# Fitting a nanobody to the surface of KilR

The site on the killing protein KilR, from Enterobacterales, posed a mixed chemical problem. Nonpolar side chains lay among amides, charges and exposed backbone, so a binder had to cover greasy surface while compensating polar groups for the water they lost. The structures and binding outcomes described here are computational estimates, and none was measured.

The target sequence: MQFYGTTHLPRDNVQPGMLVRHKGRTWRASANVMQGLYLDSLAVKTRVTDELIEVCLDHRGQPATH

The starting nanobody: EVQLVESGGGLVQPGGSLRLSCAASGFTFTRNNYIHWVRRAPGKGEELVARLSLYDGRTYYADSVKGRFTISADISKNTAYLQMNSLRVEDTAVYYCARMQFYPAGSPGPGYSVHWGQGTLVTVSS

The predicted pose of the binder on its target:
Amino acid sequence: MQFYGTTHLPRDNVQPGMLVRHKGRTWRASANVMQGLYLDSLAVKTRVTDELIEVCLDHRGQPATH
Amino acid sequence: EVQLVESGGGLVQPGGSLRLSCAASGFTFTRNNYIHWVRRAPGKGEELVARLSLYDGRTYYADSVKGRFTISADISKNTAYLQMNSLRVEDTAVYYCARMQFYPAGSPGPGYSVHWGQGTLVTVSS
């Protein structure tokens, strides 16, 4: 999947299914709850509490999703 | 009624400059808004050209326009701009302004909304 850049969103605005850049990898946001934003890739899961989250964009500048 | 109206397009020679404007009416740009410029060349798909976050001021530019185009906004005039310098024939396209607004996680739908303008034609030709 080709991406057309990224943008930073407040964590509160990240929806499940959005693609996120974190620690040099692309993750799918799986849940966004009080404890943080949960990110999944293949066999690895992580939780982030960063204020700003780097999300991937599609060709129209909208959040890329998977 | 919510509207975005682009202006400033026209015919320009290669190497020239144009400044596009995107005026909002029926709503006010806010800090949770993101401004896009997207272009569509004849017979081609859409290309995200530039994006401005009103949240933190960060910008994105397509590699094809980096160093030549500058996105900006004047919140007091409820208007966004695209300054286009060193124009090339391949920059010929209809340029669309859009405003994306994001909502908190848990909101119904995709978590954002997009409003598009009608577009303004830029023709770069000798």
């Amino acid at each position: 999947m080709q991406f057309y850049g990224t943008t930073h969103l407040p964590r509160d605005n990240v929806q499940p299914g959005m693609l996120v850049r974190h620690k040099g990898r692309t993750w799918r946001a799986s849940a966004n709850v009080m404890q943080g934003l949960y990110l999944d890739s293949l066999a690895v899961k992580t939780r982030v509490t960063d204020e700003l989250i780097e999300v991937c964009l599609d060709h129209r500048g909208q959040p890329a999703t998977h | 009624e919510v509207q975005l109206v682009e202006s400033g397009g026209g015919l320009v020679q290669p190497g020239g400059s144009l400044r596009l404007s995107c005026a909002a009416s029926g709503f006010t740009f806010t800090r949770n808004n993101y401004i896009h410029w997207v272009r569509r060349a004849p017979g081609k798909g859409e290309e995200l050209v530039a994006r401005l976050s009103l949240y933190d001021g960060r910008t994105y530019y397509a590699d094809s326009v980096k160093g030549r185009f500058t996105i900006s906004a004047d919140i007091s005039k409820n208007t966004a701009y695209l300054q286009m310098n060193s124009l090339r024939v391949e920059d010929t396209a209809v340029y669309y302004c859009a405003r994306m607004q994001f909502y908190p996680a848990g909101s119904p739908g995709p978590g954002y909304s997009v409003h598009w303008g009608q577009g303004t034609l830029v023709t770069v030709s000798s």

Numbering runs sequentially along each chain and follows no antibody scheme. Target residues are labelled KilR, and all others belong to the nanobody, whose binding loops are CDR1, CDR2 and CDR3. Each mutant was made from and compared with the working design, the best one up to that point.

## The binding loops and KilR's terminal segments

The first mutant combined Y34N in CDR1 with Y112R in CDR3. Y34 had hydrogen-bonded to the KilR H8 backbone and rested on KilR L9, while Y112 lay against KilR Q62 and P63, bonding to the glutamine. With these edits, predicted binding went down. No reliable pose emerged, so lost aromatic packing was only a plausible cause, and neither edit could be singled out.

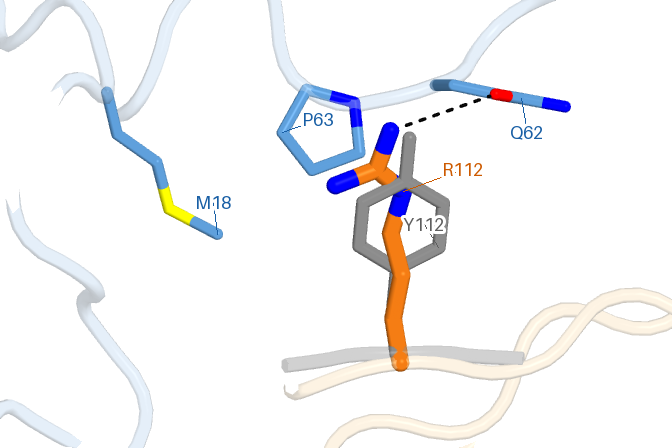
Y112R is shown near KilR M18, Q62 and P63, with the old side chain gray, the new one orange and target residues blue. Dashes in these pictures mark polar contacts in a single prediction; the text goes by what most predictions agree on, which may be fewer bonds.

R51T changed a CDR2 arginine that had packed against KilR T7 and L57 and hydrogen-bonded to KilR T7 and the KilR G61 backbone. The mutant was predicted to bind more avidly and became the working design. T51 only grazed KilR T6 and L57, but H36 moved its hydrogen bond from the backbone of KilR R60 to that of KilR G61, and framework residues V38 and L48 gained packing on KilR R60 and L57, respectively. The shorter side chain probably let its neighbours settle closer, outweighing some lost contact with KilR Q62.

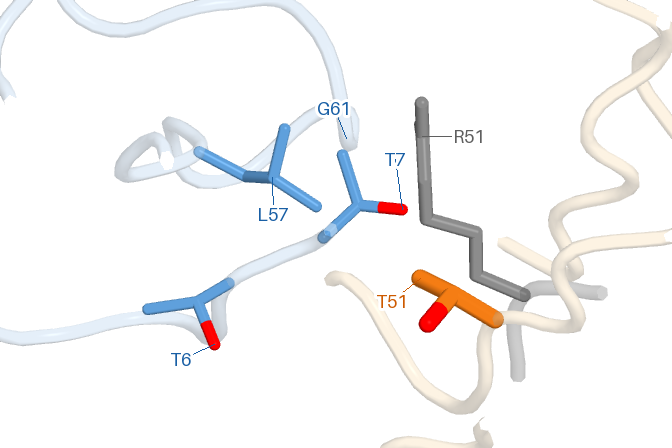
R51T is shown with KilR T6, T7, L57 and G61.

## The nonpolar contacts of CDR3 and CDR2

S107R and Y112W came together in CDR3. S107 had no lasting target contact, and Y112 lay on KilR Q62 and P63. The result was an improvement in computed binding, and both edits were carried forward. R107 found no steady partner, whereas W112 packed on KilR M18 and P63 and hydrogen-bonded to KilR Q62. P104 lost its backbone bond to KilR Q15. The broader ring offered a likely explanation, though this pair did not isolate it.

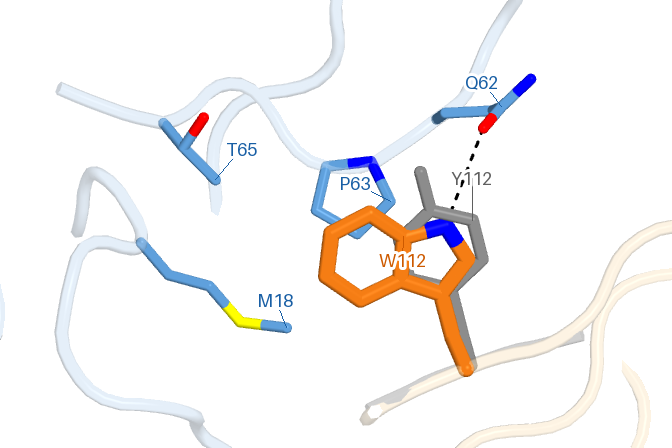
Y112W is shown with KilR M18, Q62, P63 and T65.

Y55S and W112F replaced the CDR2 tyrosine covering KilR P10 and L52 and the tryptophan touching KilR M18, Q62 and P63. Predicted binding went down sharply. The complex could not be modelled with confidence, but shrinking both side chains may have uncovered too much nonpolar surface.

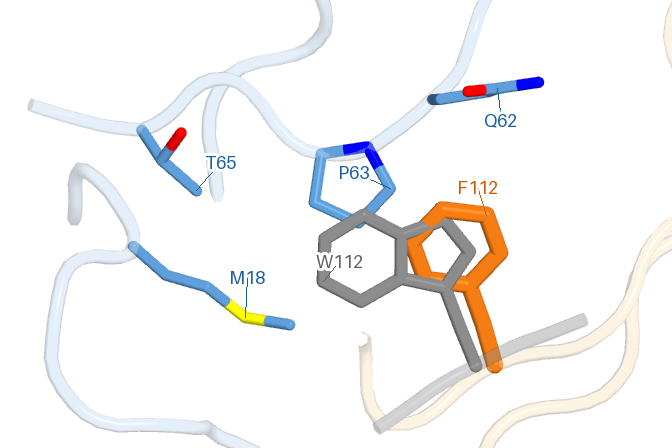
W112F is shown with KilR M18, Q62, P63 and T65.

F102D was paired with G106Y in CDR3. F102 had sat among KilR L9, N13, M18 and P63, and G106 had brushed KilR Q15. This mutant was expected to bind far less avidly, and it gave no dependable pose. Burying a carboxylate among mostly nonpolar groups was probably costly, although replacing a flexible glycine could also have hurt.

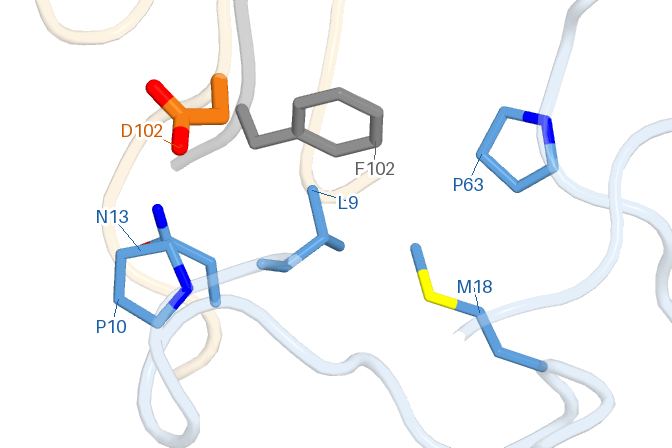
F102D, laid onto the earlier design's pose, is shown with KilR L9, P10, N13, M18 and P63.

F102M, on its own, replaced the same ring amid KilR L9, N13, M18 and P63. It brought an improvement in predicted binding and was kept. M102 retained packing only on KilR L9 and N13, and M100 left KilR Q62, but Y34 gained packing on KilR T7 and T51 on KilR L57. A flexible side chain that remained nonpolar may have let the wider interface seat better.

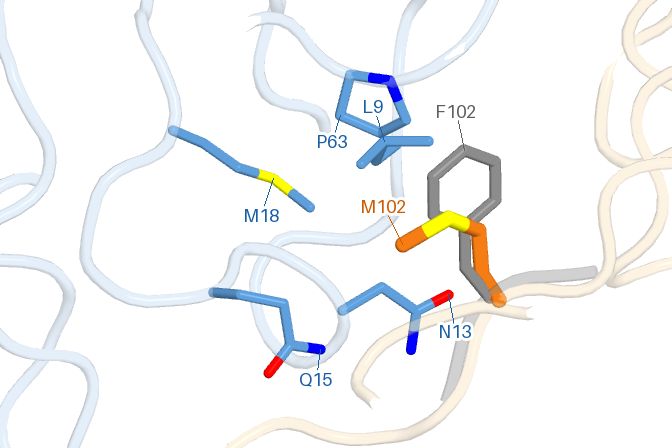
F102M is shown with KilR L9, N13, Q15, M18 and P63.

## CDR2 along the KilR strands

Y55R came with P104G. Y55 had covered KilR P10 and L52, while P104 in CDR3 skimmed KilR D12, N13 and Q15. Modelled binding went down. R55 held KilR P10 but lost KilR L52, G104 stayed in light contact, and A105 gained packing on KilR Q15. Poorer nonpolar coverage, a looser loop or both could have been responsible.

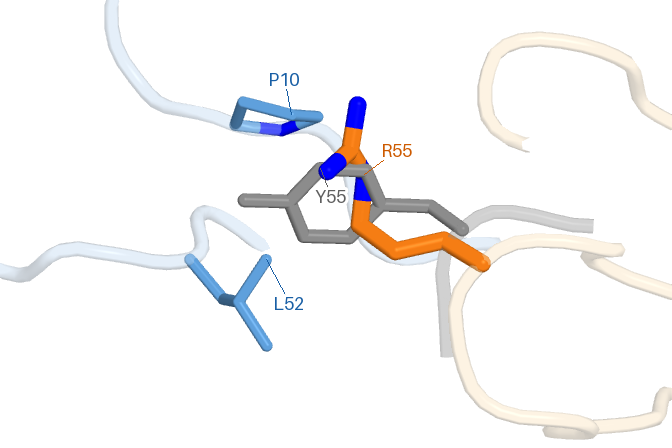
Y55R is shown with KilR P10 and L52.

S53D altered a CDR2 serine in glancing contact with KilR T7 and H8. The mutant was predicted to bind less avidly. D53 merely brushed KilR H8, while Y34 lost its packing on KilR T7 and Y55 came away from KilR P10 and L52. The larger, charged group apparently disturbed its neighbours, a reminder that a residue with little contact can still matter.

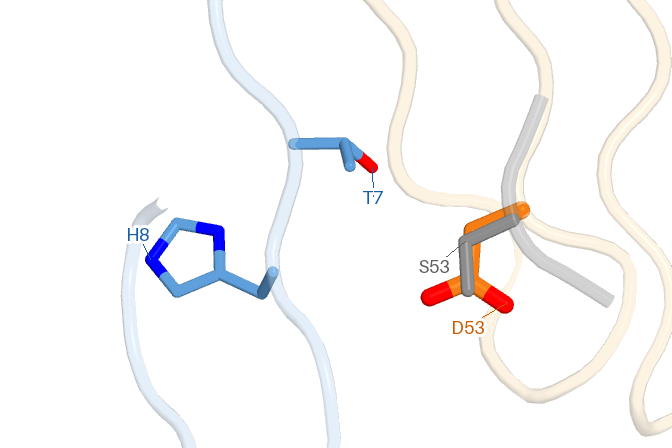
S53D is shown with KilR T7 and H8.

## CDR3 around KilR D12, N13 and Q15

Y103R and A105P changed residues that bonded through their main chains, Y103 to KilR Q15 and A105 to the KilR D12 backbone. A105 also leaned on KilR N32. What followed was a decline in predicted binding. Those bonds disappeared, leaving R103 grazing KilR N13 and P105 against KilR D12. Proline has no amide hydrogen to donate, which might explain part of the loss, but its effect could not be separated from the arginine's.

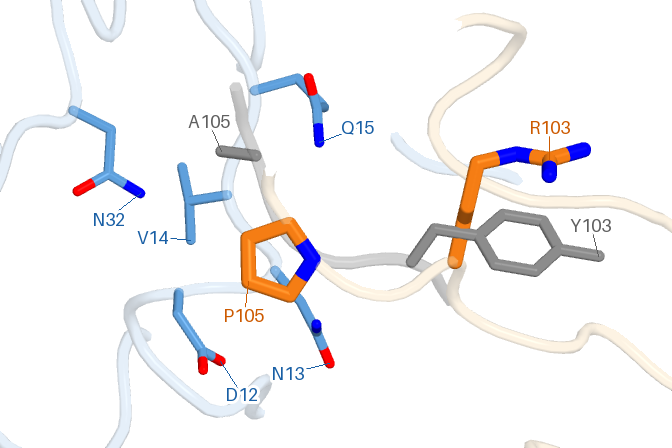
A105P and Y103R are shown with KilR D12, N13, V14, Q15 and N32.

R107T and G111N replaced an arginine with no steady partner and a glycine that scarcely reached KilR Q15. Computed binding went up, and both edits entered the working design. The backbones of T107 and N111 bonded to KilR Q15, and N111 also packed on it and bonded to the KilR N13 backbone. Y103 switched its backbone bond to KilR N13, while A105 traded KilR N32 for packing on KilR N13 and a backbone bond to KilR Q15. Together the edits seemed to organize the loop around these polar groups.

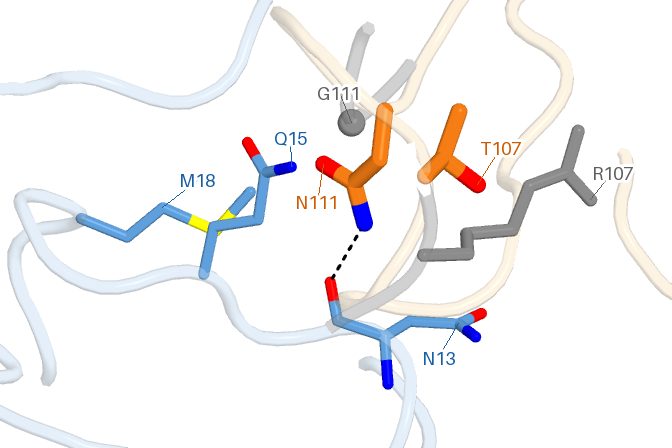
G111N and R107T are shown with KilR N13, Q15 and M18.

Y103H and A105W fell within that network, where Y103 bonded to KilR N13 and A105 engaged KilR D12, N13 and Q15. The mutant was expected to bind much less avidly. W105 kept the bond to KilR D12 and packed on KilR Q15, P16 and N32, but H103 made only light contact, and T107, G109 and N111 lost hydrogen bonds. Added bulk may have displaced the loop, though neither edit was tested alone.

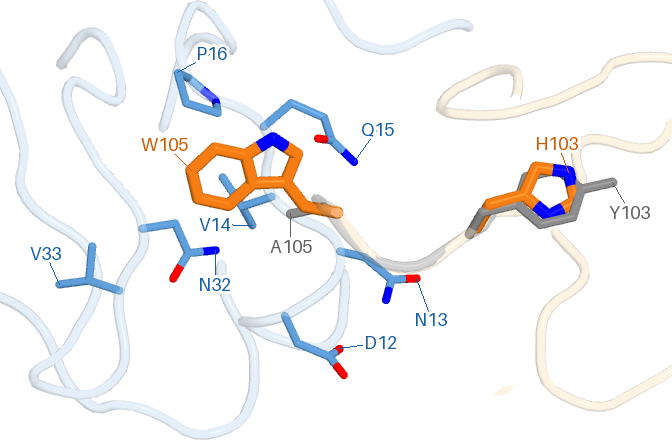
A105W and Y103H are shown with target residues including KilR D12, N13, Q15, P16 and N32.

N111V exchanged the asparagine that bonded to KilR N13 and Q15. It produced a steep decline in modelled binding. V111 still packed on KilR Q15, but the position's hydrogen bonds were gone, and A105 lost contacts too. Valine is similar in size but branched and nonpolar, so it probably could neither replace the amide nor support the same loop shape.

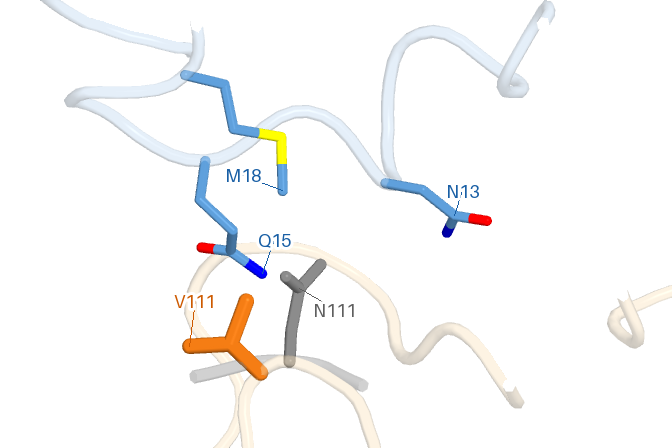
N111V is shown with KilR N13, Q15 and M18.

P104S replaced a proline that only skimmed KilR D12 and N13. Predicted binding went down. S104 gained a hydrogen bond to KilR D12, yet Y103 and A105 lost their hold on KilR N13 and returned to earlier partners. As with the mutant containing P104G, proline's restraint on the backbone may have been missed.

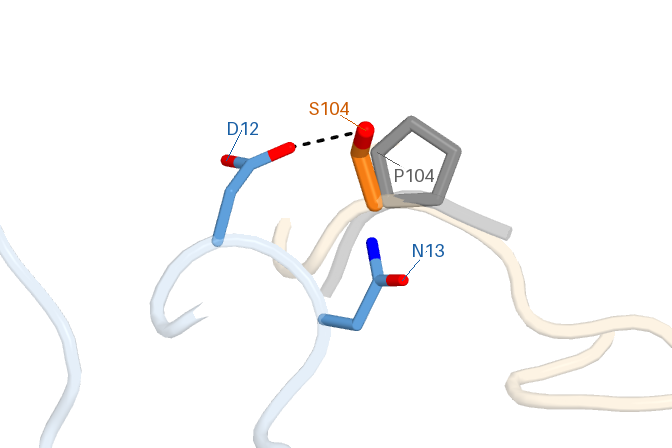
P104S is shown with KilR D12 and N13.

## CDR3 against KilR M18, Q62 and P63

W112N replaced the indole that lay across KilR M18, Q62 and P63 and hydrogen-bonded to the glutamine. The mutant was computed to bind far less avidly. N112 hardly reached KilR Q62 and P63, and Y103 and A105 lost contacts around KilR N13 and Q15. Despite gains by M100, M102 and N111, a small amide seemed unable to fill the space.

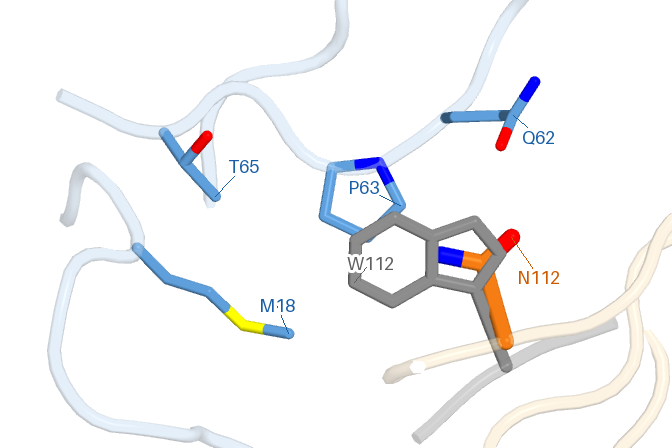
W112N is shown with KilR M18, Q62, P63 and T65.

W112Y put the starting tyrosine in place of the tryptophan on that same patch. The outcome was a large decline in predicted binding. Y112 kept the hydrogen bond and the packing on KilR Q62 and P63 but missed KilR M18, and Y103 and A105 again lost contacts. This suggested that the indole's reach mattered beyond its hydrogen bond.

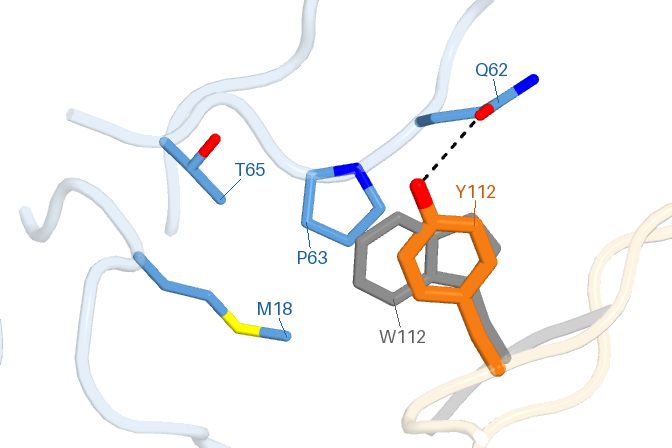
W112Y is shown with KilR M18, Q62, P63 and T65.

Y103F and W112S changed the tyrosine whose backbone bonded to KilR N13 and the tryptophan spanning KilR M18, Q62 and P63. Modelled binding went down steeply. S112 had no lasting contact, F103 only brushed KilR N13 and Q15, and A105 and T107 lost bonds to KilR Q15. Losing the indole could have sufficed, so the effect of Y103F remained unknown.

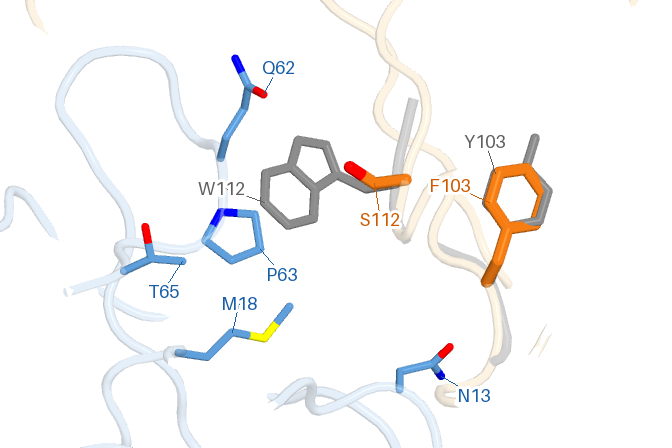
W112S and Y103F are shown with KilR N13, M18, Q62, P63 and T65.

W112F, now by itself, substituted a phenyl ring for the indole on KilR M18, Q62 and P63. The mutant was predicted to bind much less avidly. F112 packed on KilR Q62 and P63, without the hydrogen bond or the contact with KilR M18, and Y103 and A105 slipped from KilR N13. Aromatic character alone appeared insufficient.

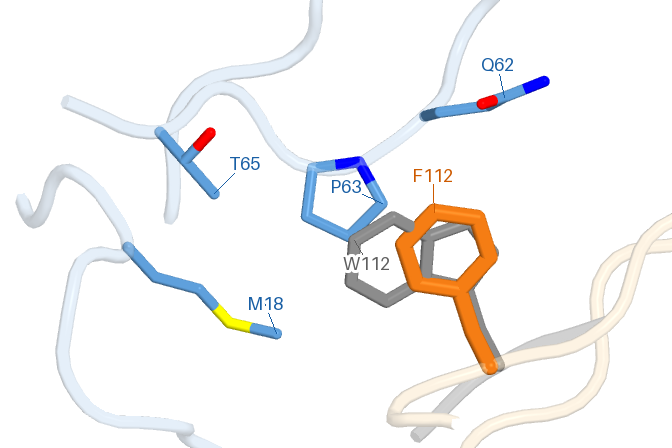
W112F is shown with KilR M18, Q62, P63 and T65.

## The whole interface

The best design overall carried R51T, F102M, S107T, G111N and Y112W relative to the start. It was predicted to bind far better than the starting nanobody, and its interface was modelled with confidence.

Its sequence: EVQLVESGGGLVQPGGSLRLSCAASGFTFTRNNYIHWVRRAPGKGEELVATLSLYDGRTYYADSVKGRFTISADISKNTAYLQMNSLRVEDTAVYYCARMQMYPAGTPGPNWSVHWGQGTLVTVSS

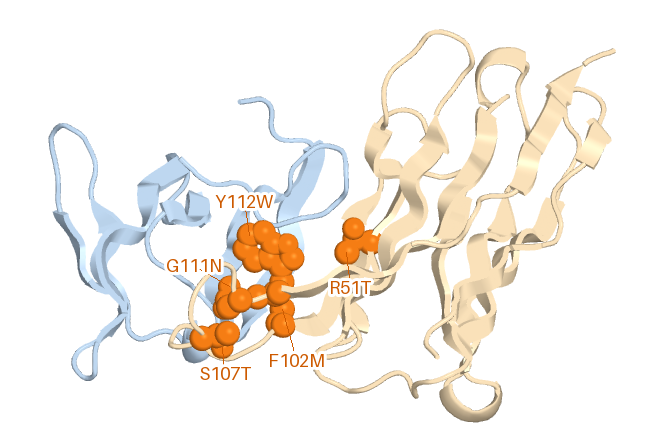
The final complex is shown with KilR pale blue, the nanobody pale orange and the side chains that differ from the start as orange spheres.

The predictions favored tryptophan at binder position 112, spanning KilR M18, Q62 and P63, and asparagine at 111, within a loop whose backbone bonded to KilR D12, N13 and Q15. They also favored flexible, nonpolar methionine at 102, compact threonine at 51, serine at 53 and proline at 104. Y34, Y55, Y103, A105 and T107 contributed contacts but were edited only in pairs. The packing of L48 and Y60, and the salt bridge from E46 to KilR R60, went untested.

The changes to avoid, by these predictions, were smaller side chains at 112, loss of the amide at 111, and aspartate at 53 or probably 102. Edits that gave CDR3 a new contact at the expense of its backbone hydrogen bonds were also disfavored.